Target, a WXG100 family type VII secretion target protein: MAMLGADVEALRNLGTRLTNGSTEIQNQKNQLSRALDGVEWRGNDADQFRNEWQSNHLPALERVARALEEAGKHASRNAQQQEDASRG

Starting antibody Fv, numbered sequentially along each chain: VH: QVQLQQPGSELVRPGASVKLSCKASGYQISLYFVHWVKQRPGQGLEWIGNIYSLLGLLNYNEKFKRKATLTVDTSSNTAYMELSSLTSEDSAVYFCTVGELAYWGQGTSVTVSS VL: DVVMTQTPLSLPVSLGDQASISCRSSQSLLDSNGETYLHWYLQKPGQSPKLLIYKVSNRLSGVPDRFSGSGSGTDFTLKISRVEAEDLGVYFCSQSGVSHDTFGGGTKLEIK

Here is the predicted structure of the unmutated complex.
């Protein structure tokens, strides 16, 4: 199977998409937090929702974003290593 | 909440091997690079290696290539590090961590004594 | 290996002071993708390290805004605008952008 050149470029593209995806999740997470902070919503239900957002949803989104960043970094490095090996 | 569970301590004899566990809760460990980090008392942190079991990827710090062996058991959602041919230099706290070293286990204190 | 050098080794402060910790790398931490993978951790006695700042200046969720990071290339700084008792401990910088991860030797933030 003659996949080396196409595999390198596809792997590099995947790395970029993963890194960009991570950045987008971080941006959306921050925008949603600001929207929640800015809304006039008070009482026990509002306090409970804000606590769930802070304690559960934010950490989950951040964890996914960090996993995507790490995978993207690894994919980009693997693509570069394969390109370097091909050049000898 | 994301958790990595490690046993608190292991007492082992010189020359033996020990297999340290790191159990993930709340997510599938195979989807993350699992890193292992050594800290001797009063000293800094040393990166040992990582494993990404979904694709079978292994990376070791050259310093630890003949000392450590990393595996993952997907069915139990547990990462393992086996340390071989133990000496007093291996007495340390060993952490597992995921998410580009954002989320850490509490560490296992390994004591090598005769 | 990329050597990470922290200064000072010990930083005595009074509560409410500003604290500043320096980290220098033996080579540029700017990755080919344009990112700089320089991170800051706090470790309290008997605990695992806790990530505070990733990629130079980004606070992890739940980290107070009195923590800020800055720098580029080989020179980086962590600042704490008003030190509180919960901030005491050992601070580490690390890099994950060049070769395998390496850590600074630590800076102990303590009450003078």
């Amino acid at each position: 199977m003659a996949m080396l050149g196409a595999d390198v470029e596809a792997l590099r593209n995947l790395g970029t998409r993963l890194t960009n995806g991570s950045t987008e999740i971080q941006n959306q997470k921050n925008q949603l937090s600001r929207a929640l902070d800015g809304v006039e919503w008070r009482g026990n239900d509002a306090d409970q929702f804000r606590n769930e957002w802070q304690s559960n949803h934010l950490p989950a989104l951040e964890r996914v974003a960090r996993a995507l960043e790490e995978a993207g970094k690894h994919a980009s490095r693997n693509a570069q290593q394969q390109e370097d090996a091909s050049r000898g | 909440q994301v958790q990595l569970q490690q046993p608190g301590s292991e007492l082992v004899r010189p020359g033996a091997s020990v297999k340290l566990s790191c159990k993930a809760s709340g997510y599938q460990i195979s989807l993350y690079f699992v890193h292992w980090v050594k800290q001797r008392p009063g000293q800094g942190l040393e990166w040992i290696g990582n494993i990404y079991s979904l694709l079978g990827l292994l990376n070791y710090n050259e310093k630890f290539k003949r000392k450590a062996t990393l595996t993952v058991d997907t069915s139990s959602n547990t990462a393992y590090m086996e340390l071989s041919s133990l000496t007093s230099e291996d007495s340390a706290v060993y952490f597992c961590t995921v998410g580009e070293l954002a989320y850490w286990g509490q560490g296992t204190s390994v004591t090598v004594s005769s | 290996d990329v050597v990470m050098t922290q200064t000072p080794l010990s930083l005595p402060v009074s509560l409410g002071d500003q604290a500043s910790i320096s980290c220098r790398s033996s080579q540029s931490l700017l990755d080919s993708n344009g990112e700089t993978y320089l991170h800051w951790y706090l470790q309290k006695p008997g605990q695992s390290p806790k990530l505070l700042i990733y990629k130079v200046s980004n606070r992890l969720s739940g980290v107070p805004d009195r923590f800020s990071g800055s720098g580029s290339g080989t020179d980086f700084t962590l600042k704490i605008s008003r030190v509180e008792a919960e901030d005491l401990g050992v601070y580490f910088c690390s890099q994950s952008g060049v070769s395998h991860d390496t850590f600074g030797g630590g800076t102990k933030l303590e009450i003078k």

All structures and outcomes below were computed predictions, and none was confirmed by experiment.

## Step 1

The first variant had phenylalanine in place of heavy-chain Tyr32, glycine in place of heavy-chain Phe33 and aspartate in place of light-chain Ser96. Between it and the starting template, the better predicted binder was the template. Tyr32 had contacted target Arg63 and Ala67, Phe33 had covered target Glu70 and His74, and Ser96 had hydrogen-bonded to target Lys73 and Arg77. No reliable pose emerged, possibly because glycine left the Phe33 patch bare.

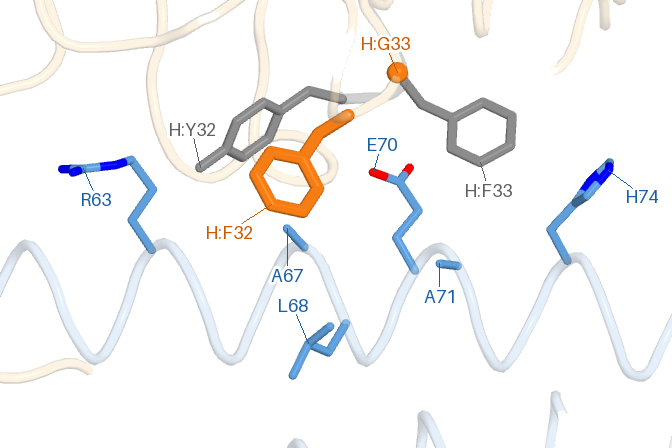
Heavy-chain Phe32 and Gly33 overlaid on the template's pose, with old side chains gray, new ones orange, and target Arg63, Ala67, Glu70 and His74 blue. Here and below, any dashes link polar atoms that lie close in one sampled model; a bond that most other predictions lack is treated as absent in the text.

## Step 2

With threonine in place of heavy-chain Ser53 and lysine in place of light-chain Glu35, the binder was predicted to outbind the template, and replaced it. Glu35 had sat near the like-charged target Glu69. Lysine formed a salt bridge there and hydrogen-bonded to target Thr23 and the Thr19 backbone. Position 53 made no lasting contact either way, so the charge reversal probably drove the gain, despite losses elsewhere such as the bridge from heavy-chain Glu100 to target Lys73.

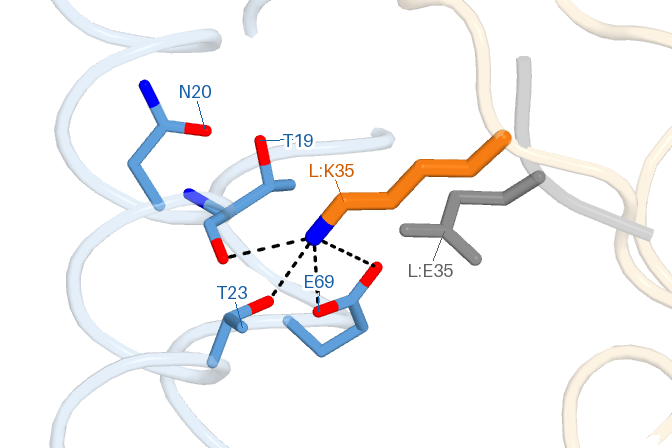
Lysine in place of light-chain Glu35, with target Thr19, Thr23 and Glu69.

## Step 3

This step assessed serine in place of heavy-chain Tyr32, glutamine in place of heavy-chain Tyr103 and arginine in place of light-chain Gly97, and modelled binding was far weaker than the template's. Both tyrosines had rested against target Arg63, and the Gly97 backbone had bonded to target Arg77. The variant could not be placed confidently; lost aromatic packing and repulsion between arginines were plausible causes.

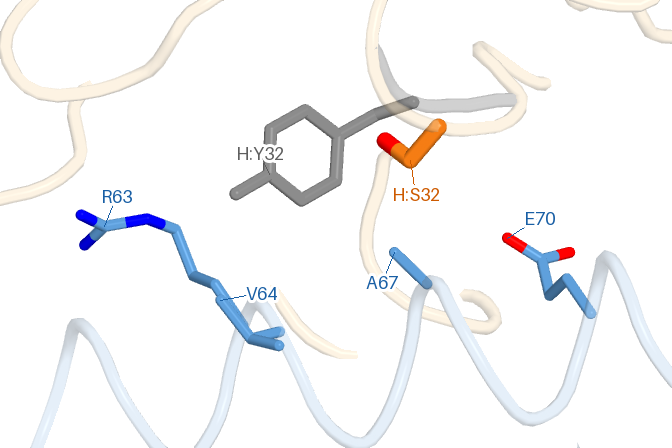
Serine in place of heavy-chain Tyr32, overlaid on the template's pose near target Arg63 and Ala67.

## Step 4

A heavy-chain variant with valine in place of Leu31, lysine in place of His35 and tryptophan in place of Ala102 was expected to bind far less strongly. Leu31 had grazed target Ala67, His35 had hydrogen-bonded to target Glu70, and Ala102 had lain against target Arg66. The new pose was uncertain, but tryptophan may have overfilled a space suited to alanine.

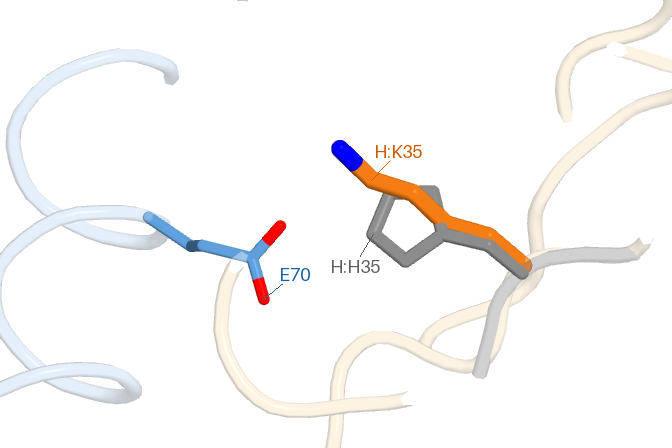
Lysine in place of heavy-chain His35, overlaid on the template's pose near target Glu70.

## Step 5

Leucine in place of heavy-chain Phe33, leucine in place of light-chain Tyr37 and aspartate in place of light-chain Ser99 together lowered predicted affinity sharply. No dependable pose remained. Ser99 had only brushed target Arg77, so suspicion fell on the lost rings: Phe33 had covered target Glu70 and His74, while Tyr37 had hydrogen-bonded to target Glu69 and leaned on Lys73.

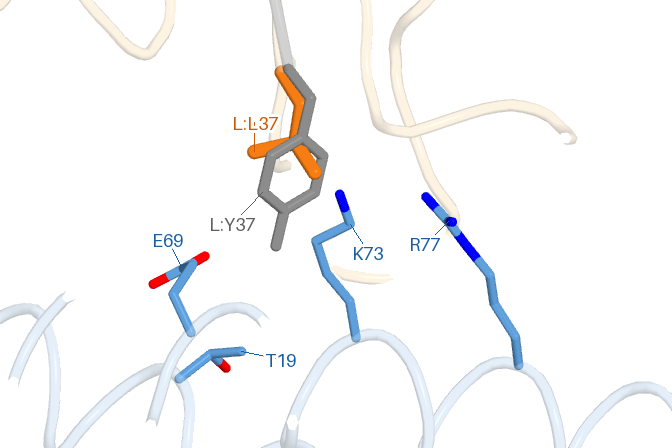
Leucine in place of light-chain Tyr37, overlaid on the template's pose near target Glu69 and Lys73.

## Step 6

Given glutamate in place of heavy-chain His35, glycine in place of heavy-chain Tyr103 and arginine in place of light-chain Tyr54, the design ended up a much weaker predicted binder. The old residues had met target Glu70, Arg63 and Arg66, respectively. The pose was unresolved, but keeping the old one would have put acid beside acid and arginine beside arginine.

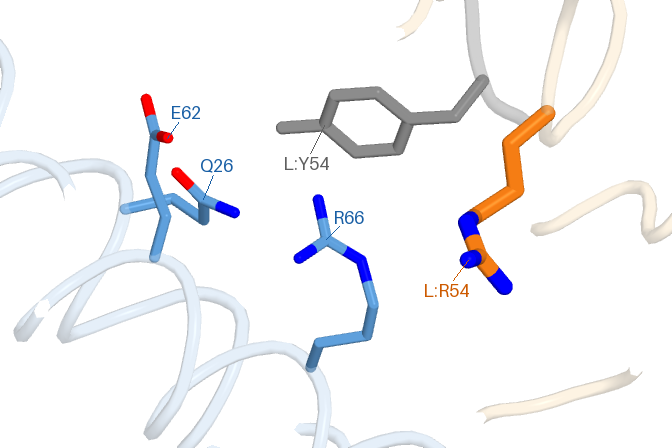
Arginine in place of light-chain Tyr54, with target Gln26, Glu62 and Arg66.

## Step 7

The mutations were glutamate in place of heavy-chain Leu31, phenylalanine in place of heavy-chain Tyr32 and threonine in place of light-chain Gly97. Of variant and template, the better predicted binder was the variant, which was carried forward. Glu31 traded a marginal contact with target Ala67 for a salt bridge to target Arg63, the likeliest source of the gain. Phe32 still packed against target Arg63 and Ala67, and Thr97 kept the backbone bond to target Arg77.

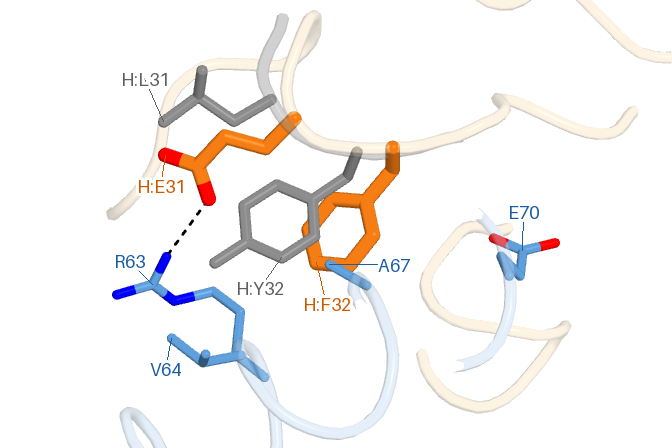
Heavy-chain Glu31 and Phe32 in place of leucine and tyrosine, with target Arg63 and Ala67.

## Step 8

With leucine in place of heavy-chain Tyr27, tryptophan in place of heavy-chain Phe32 and methionine in place of light-chain Val98, the binder was predicted to fall far short of the template. Leu27 lost the tyrosine's contact with target Arg63. Trp32 still met target Arg63 and Ala67, and position 98 still skimmed target Arg77, so the contacts hardly explained so large a drop.

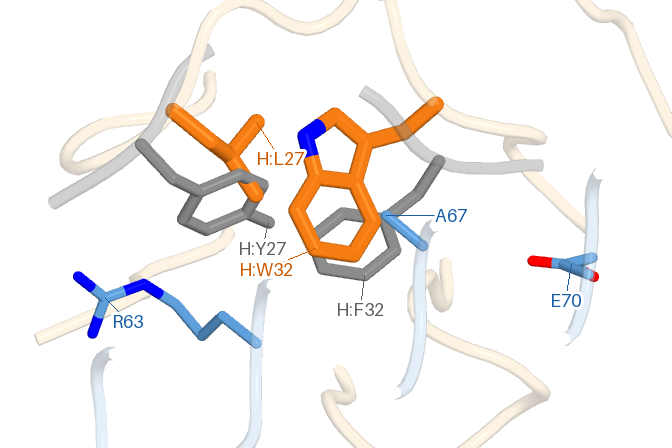
Heavy-chain Leu27 and Trp32 in place of tyrosine and phenylalanine, with target Arg63 and Ala67.

## Step 9

For histidine in place of heavy-chain Glu100, asparagine in place of light-chain Lys35 and glutamine in place of light-chain Tyr37, computed binding was far weaker than the template's. Glu100 had formed a salt bridge with target Arg66, and both light-chain residues had bonded to target Glu69. Removing these pairings together may explain why no convincing pose appeared.

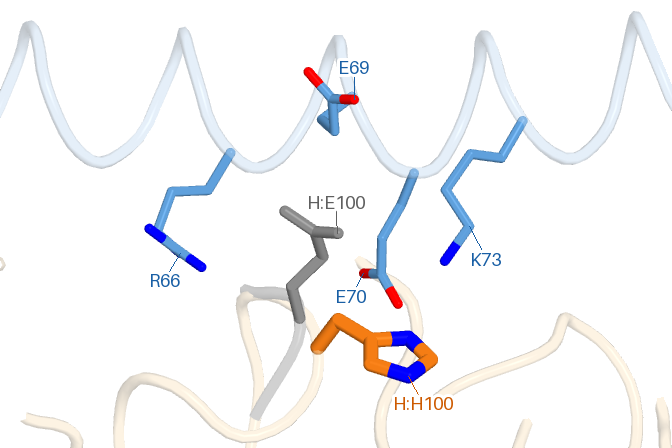
Histidine in place of heavy-chain Glu100, overlaid on the template's pose near target Arg66, Glu69, Glu70 and Lys73.

## Step 10

A variant with leucine in place of heavy-chain Tyr103 and aspartate in place of both light-chain Tyr37 and Leu60 was expected to bind much less strongly. Tyr103 had lain against target Arg63 and Arg66, Tyr37 against target Glu69, and Leu60 against target Glu62. The placement was unreliable, perhaps because each new aspartate would have faced a glutamate.

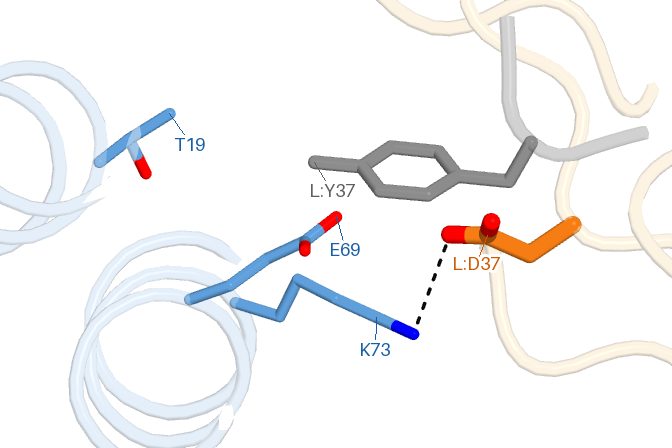
Aspartate in place of light-chain Tyr37, with target Thr19, Glu69 and Lys73.

## Step 11

Tyrosine in place of heavy-chain Phe32, histidine in place of heavy-chain Tyr103 and phenylalanine in place of light-chain Leu60 cut predicted affinity steeply and left the pose in doubt. Earlier templates had accommodated Tyr32 beside target Arg63 and Ala67. The likelier causes were therefore the smaller ring against target Arg63 and Arg66, or the added bulk against target Glu62.

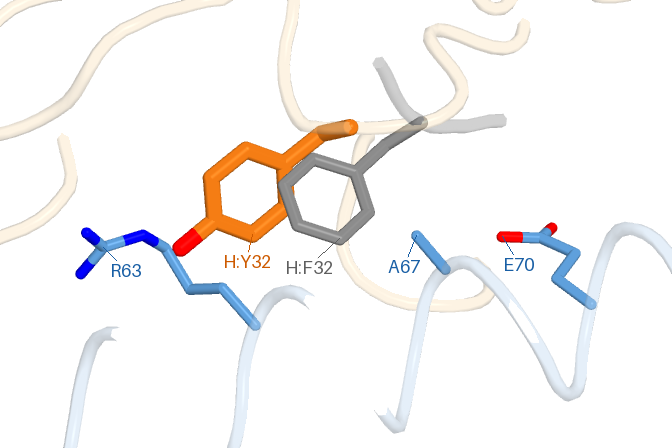
Tyrosine in place of heavy-chain Phe32, with target Arg63, Ala67 and Glu70.

## Step 12

Given lysine in place of heavy-chain Phe33, tryptophan in place of heavy-chain Leu55 and threonine in place of light-chain Leu60, the design became a far weaker predicted binder. It also shifted on the target. Position 33 left target Glu70 and His74 for a salt bridge with Asp45, position 60 left target Glu62 to graze Glu40, and Trp55 found no stable partner. The new bridge apparently could not repay the losses, which included the bond from heavy-chain His35 to target Glu70.

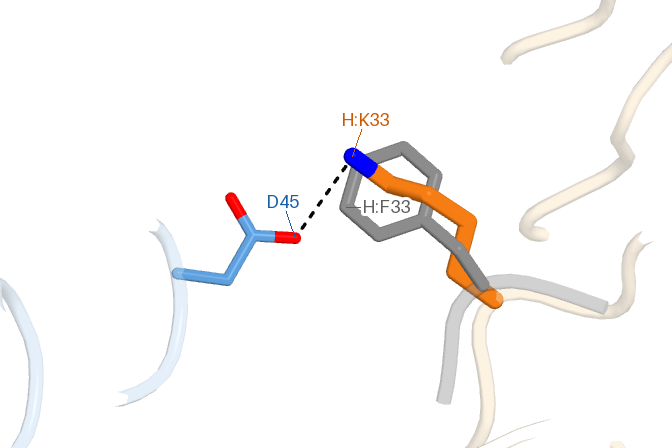
Lysine in place of heavy-chain Phe33 near target Asp45, with the template overlaid on the new pose.

## Step 13

This variant had threonine in place of heavy-chain Ser30 and aspartate in place of both light-chain Ser96 and Ser99. The prediction favored it over the template, which it replaced. Asp96 turned a hydrogen bond with target Lys73 into a salt bridge and kept its backbone bonds, probably supplying the gain. Position 99 still only brushed target Arg77, and position 30 remained without steady contact. With Phe32 and Asp96 now both accepted, Gly33 looked the likeliest liability in step 1.

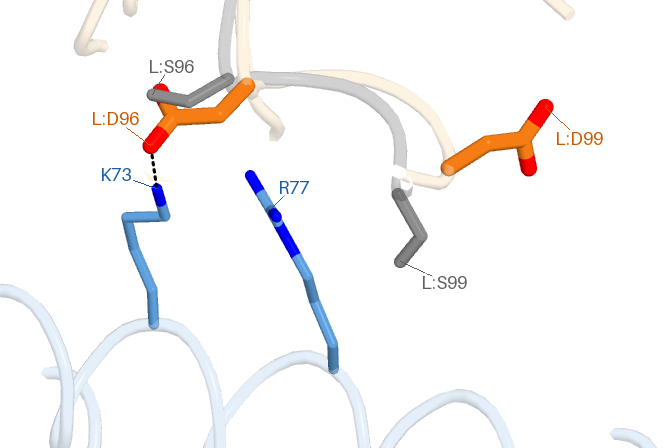
Aspartate in place of light-chain Ser96 and Ser99, with target Lys73 and Arg77.

## Step 14

With phenylalanine in place of both heavy-chain Tyr27 and light-chain Tyr37, and aspartate in place of light-chain Asn33, the binder was predicted to underperform the template badly. Phe37 still packed against target Glu69 and Lys73 but could not hydrogen-bond to Glu69. The other mutated positions stayed peripheral, suggesting that the hydroxyl mattered. However, light-chain Asp31 also lost its bridge to target Arg77, and light-chain Lys35 its bonds to target Thr19 and Thr23.

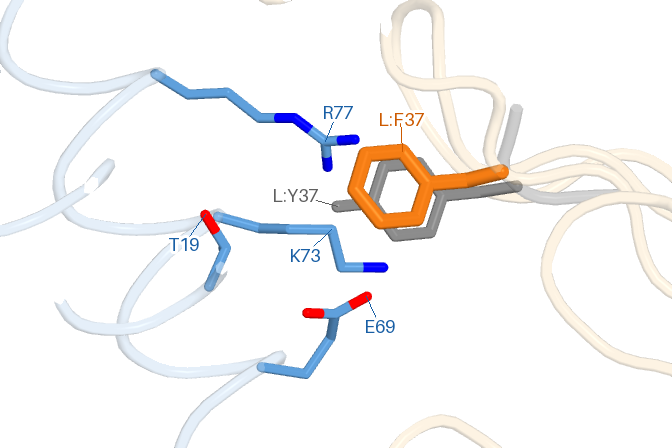
Phenylalanine in place of light-chain Tyr37, with target Thr19, Glu69, Lys73 and Arg77.

## Step 15

This step assessed threonine in place of heavy-chain Leu57 and Leu58 with aspartate in place of heavy-chain Glu100. Modelled binding was stronger, and the variant became the template. Glu100 had bridged to target Arg66 while crowding target Glu69; the shorter aspartate paired with target Lys73, though it sat near target Glu70. Thr57 gave up packing against target His74, and position 58 had no regular partner before or after. Nearby bonds rearranged too: the heavy-chain Phe33 backbone reached target Glu70, while light-chain Lys35 lost its bridge to target Glu69 and bonded to Asn20. No single change clearly explained the gain.

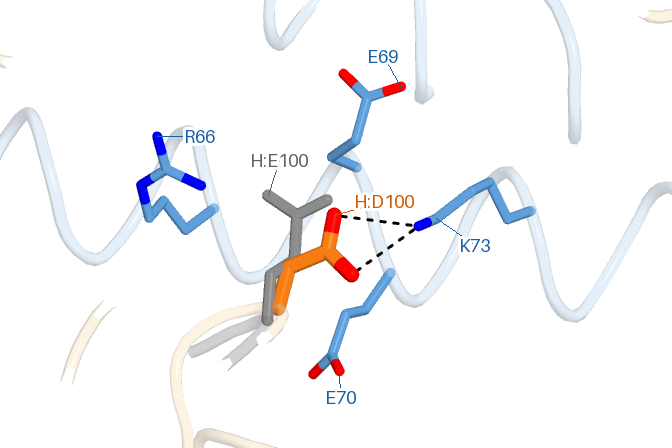
Aspartate in place of heavy-chain Glu100, with target Arg66, Glu69, Glu70 and Lys73.

## Step 16

A heavy-chain variant with isoleucine in place of Glu31, proline in place of Phe33 and tryptophan in place of Tyr52 was expected to bind far less strongly. No trustworthy pose was found. Isoleucine could not keep the salt bridge to target Arg63, proline lacked a backbone NH to offer target Glu70, and both rings against target His74 had changed. Any of these could have contributed.

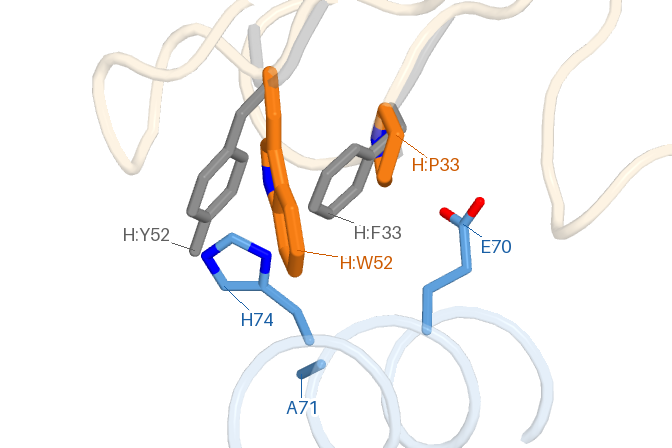
Heavy-chain Pro33 and Trp52 overlaid on the template's pose near target Glu70, Ala71 and His74.

## Step 17

Valine in place of heavy-chain Tyr27, leucine in place of heavy-chain Gly99 and phenylalanine in place of light-chain Tyr54 lowered predicted affinity. Each added packing: Val27 against target Arg63, Phe54 against target Gln26, and Leu99 against target Arg63, Arg66 and Ala67. Heavy-chain Phe32 lost the very packing that Leu99 gained, so the leucine may have displaced a better-fitting ring.

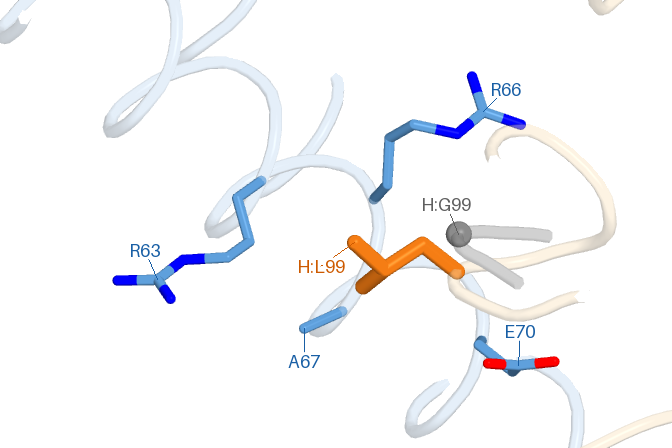
Leucine in place of heavy-chain Gly99, with target Arg63, Arg66 and Ala67.

## Step 18

Given tyrosine in place of heavy-chain Gly26 and tryptophan in place of light-chain Asp96, the design ended up a much weaker predicted binder. Tyr26 lost glycine's faint contact with target Arg63. Trp96 lay against target Lys73 and Arg77 but gave up the salt bridge to the former and the backbone bond to the latter, suggesting that bulk was a poor substitute for charge pairing.

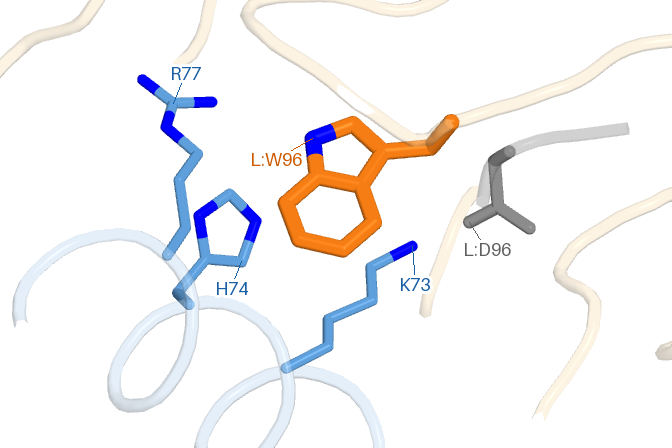
Tryptophan in place of light-chain Asp96, with target Lys73, His74 and Arg77.

## The resulting design

The best design was the template from step 15: VH: QVQLQQPGSELVRPGASVKLSCKASGYQITEFFVHWVKQRPGQGLEWIGNIYTLLGTTNYNEKFKRKATLTVDTSSNTAYMELSSLTSEDSAVYFCTVGDLAYWGQGTSVTVSS VL: DVVMTQTPLSLPVSLGDQASISCRSSQSLLDSNGKTYLHWYLQKPGQSPKLLIYKVSNRLSGVPDRFSGSGSGTDFTLKISRVEAEDLGVYFCSQDTVDHDTFGGGTKLEIK

It combined the mutations of steps 2, 7, 13 and 15, had a confidently modelled interface, and was predicted to bind far better than the start.

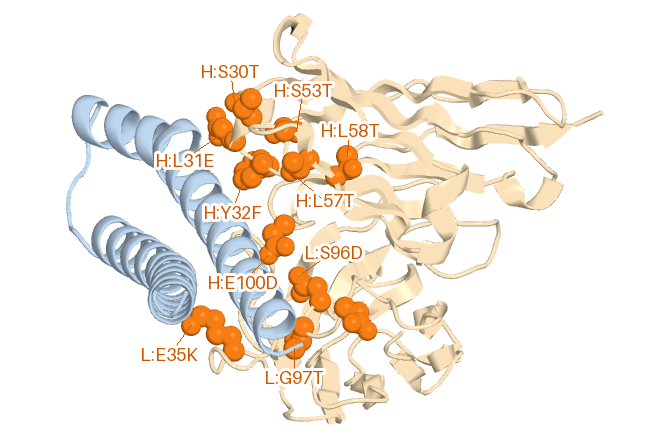
The whole complex, with the target pale blue, the binder pale orange and side chains that differ from the start as orange spheres.

## What the target wanted

Because mutations came in groups, preferences at single positions remained inferences. The predictions favored acids facing the target's basic residues: heavy-chain Glu31 at target Arg63, heavy-chain Asp100 and light-chain Asp96 at target Lys73, and light-chain Asp31 at target Arg77. Around target Glu69, Thr19, Asn20 and Thr23, they favored positive charges and hydrogen-bond donors, supplied by light-chain Lys35, Tyr37 and Lys55.

Heavy-chain rings carried much of the packing, with Phe32 against target Arg63, Arg66 and Ala67, and Phe33 and Tyr52 against target His74. Heavy-chain His35 hydrogen-bonded to target Glu70, while the small heavy-chain Gly99 and Ala102 suited the space beside target Arg66.

The predictions disfavored variants that removed the ring of heavy-chain Phe33 or the hydroxyl of light-chain Tyr37, or that replaced heavy-chain His35 or Tyr103. They also went against added bulk at heavy-chain positions 32, 99 and 102 or light-chain position 96, and against charges at light-chain positions 37, 54 and 60 that had the same sign as the target residue opposite.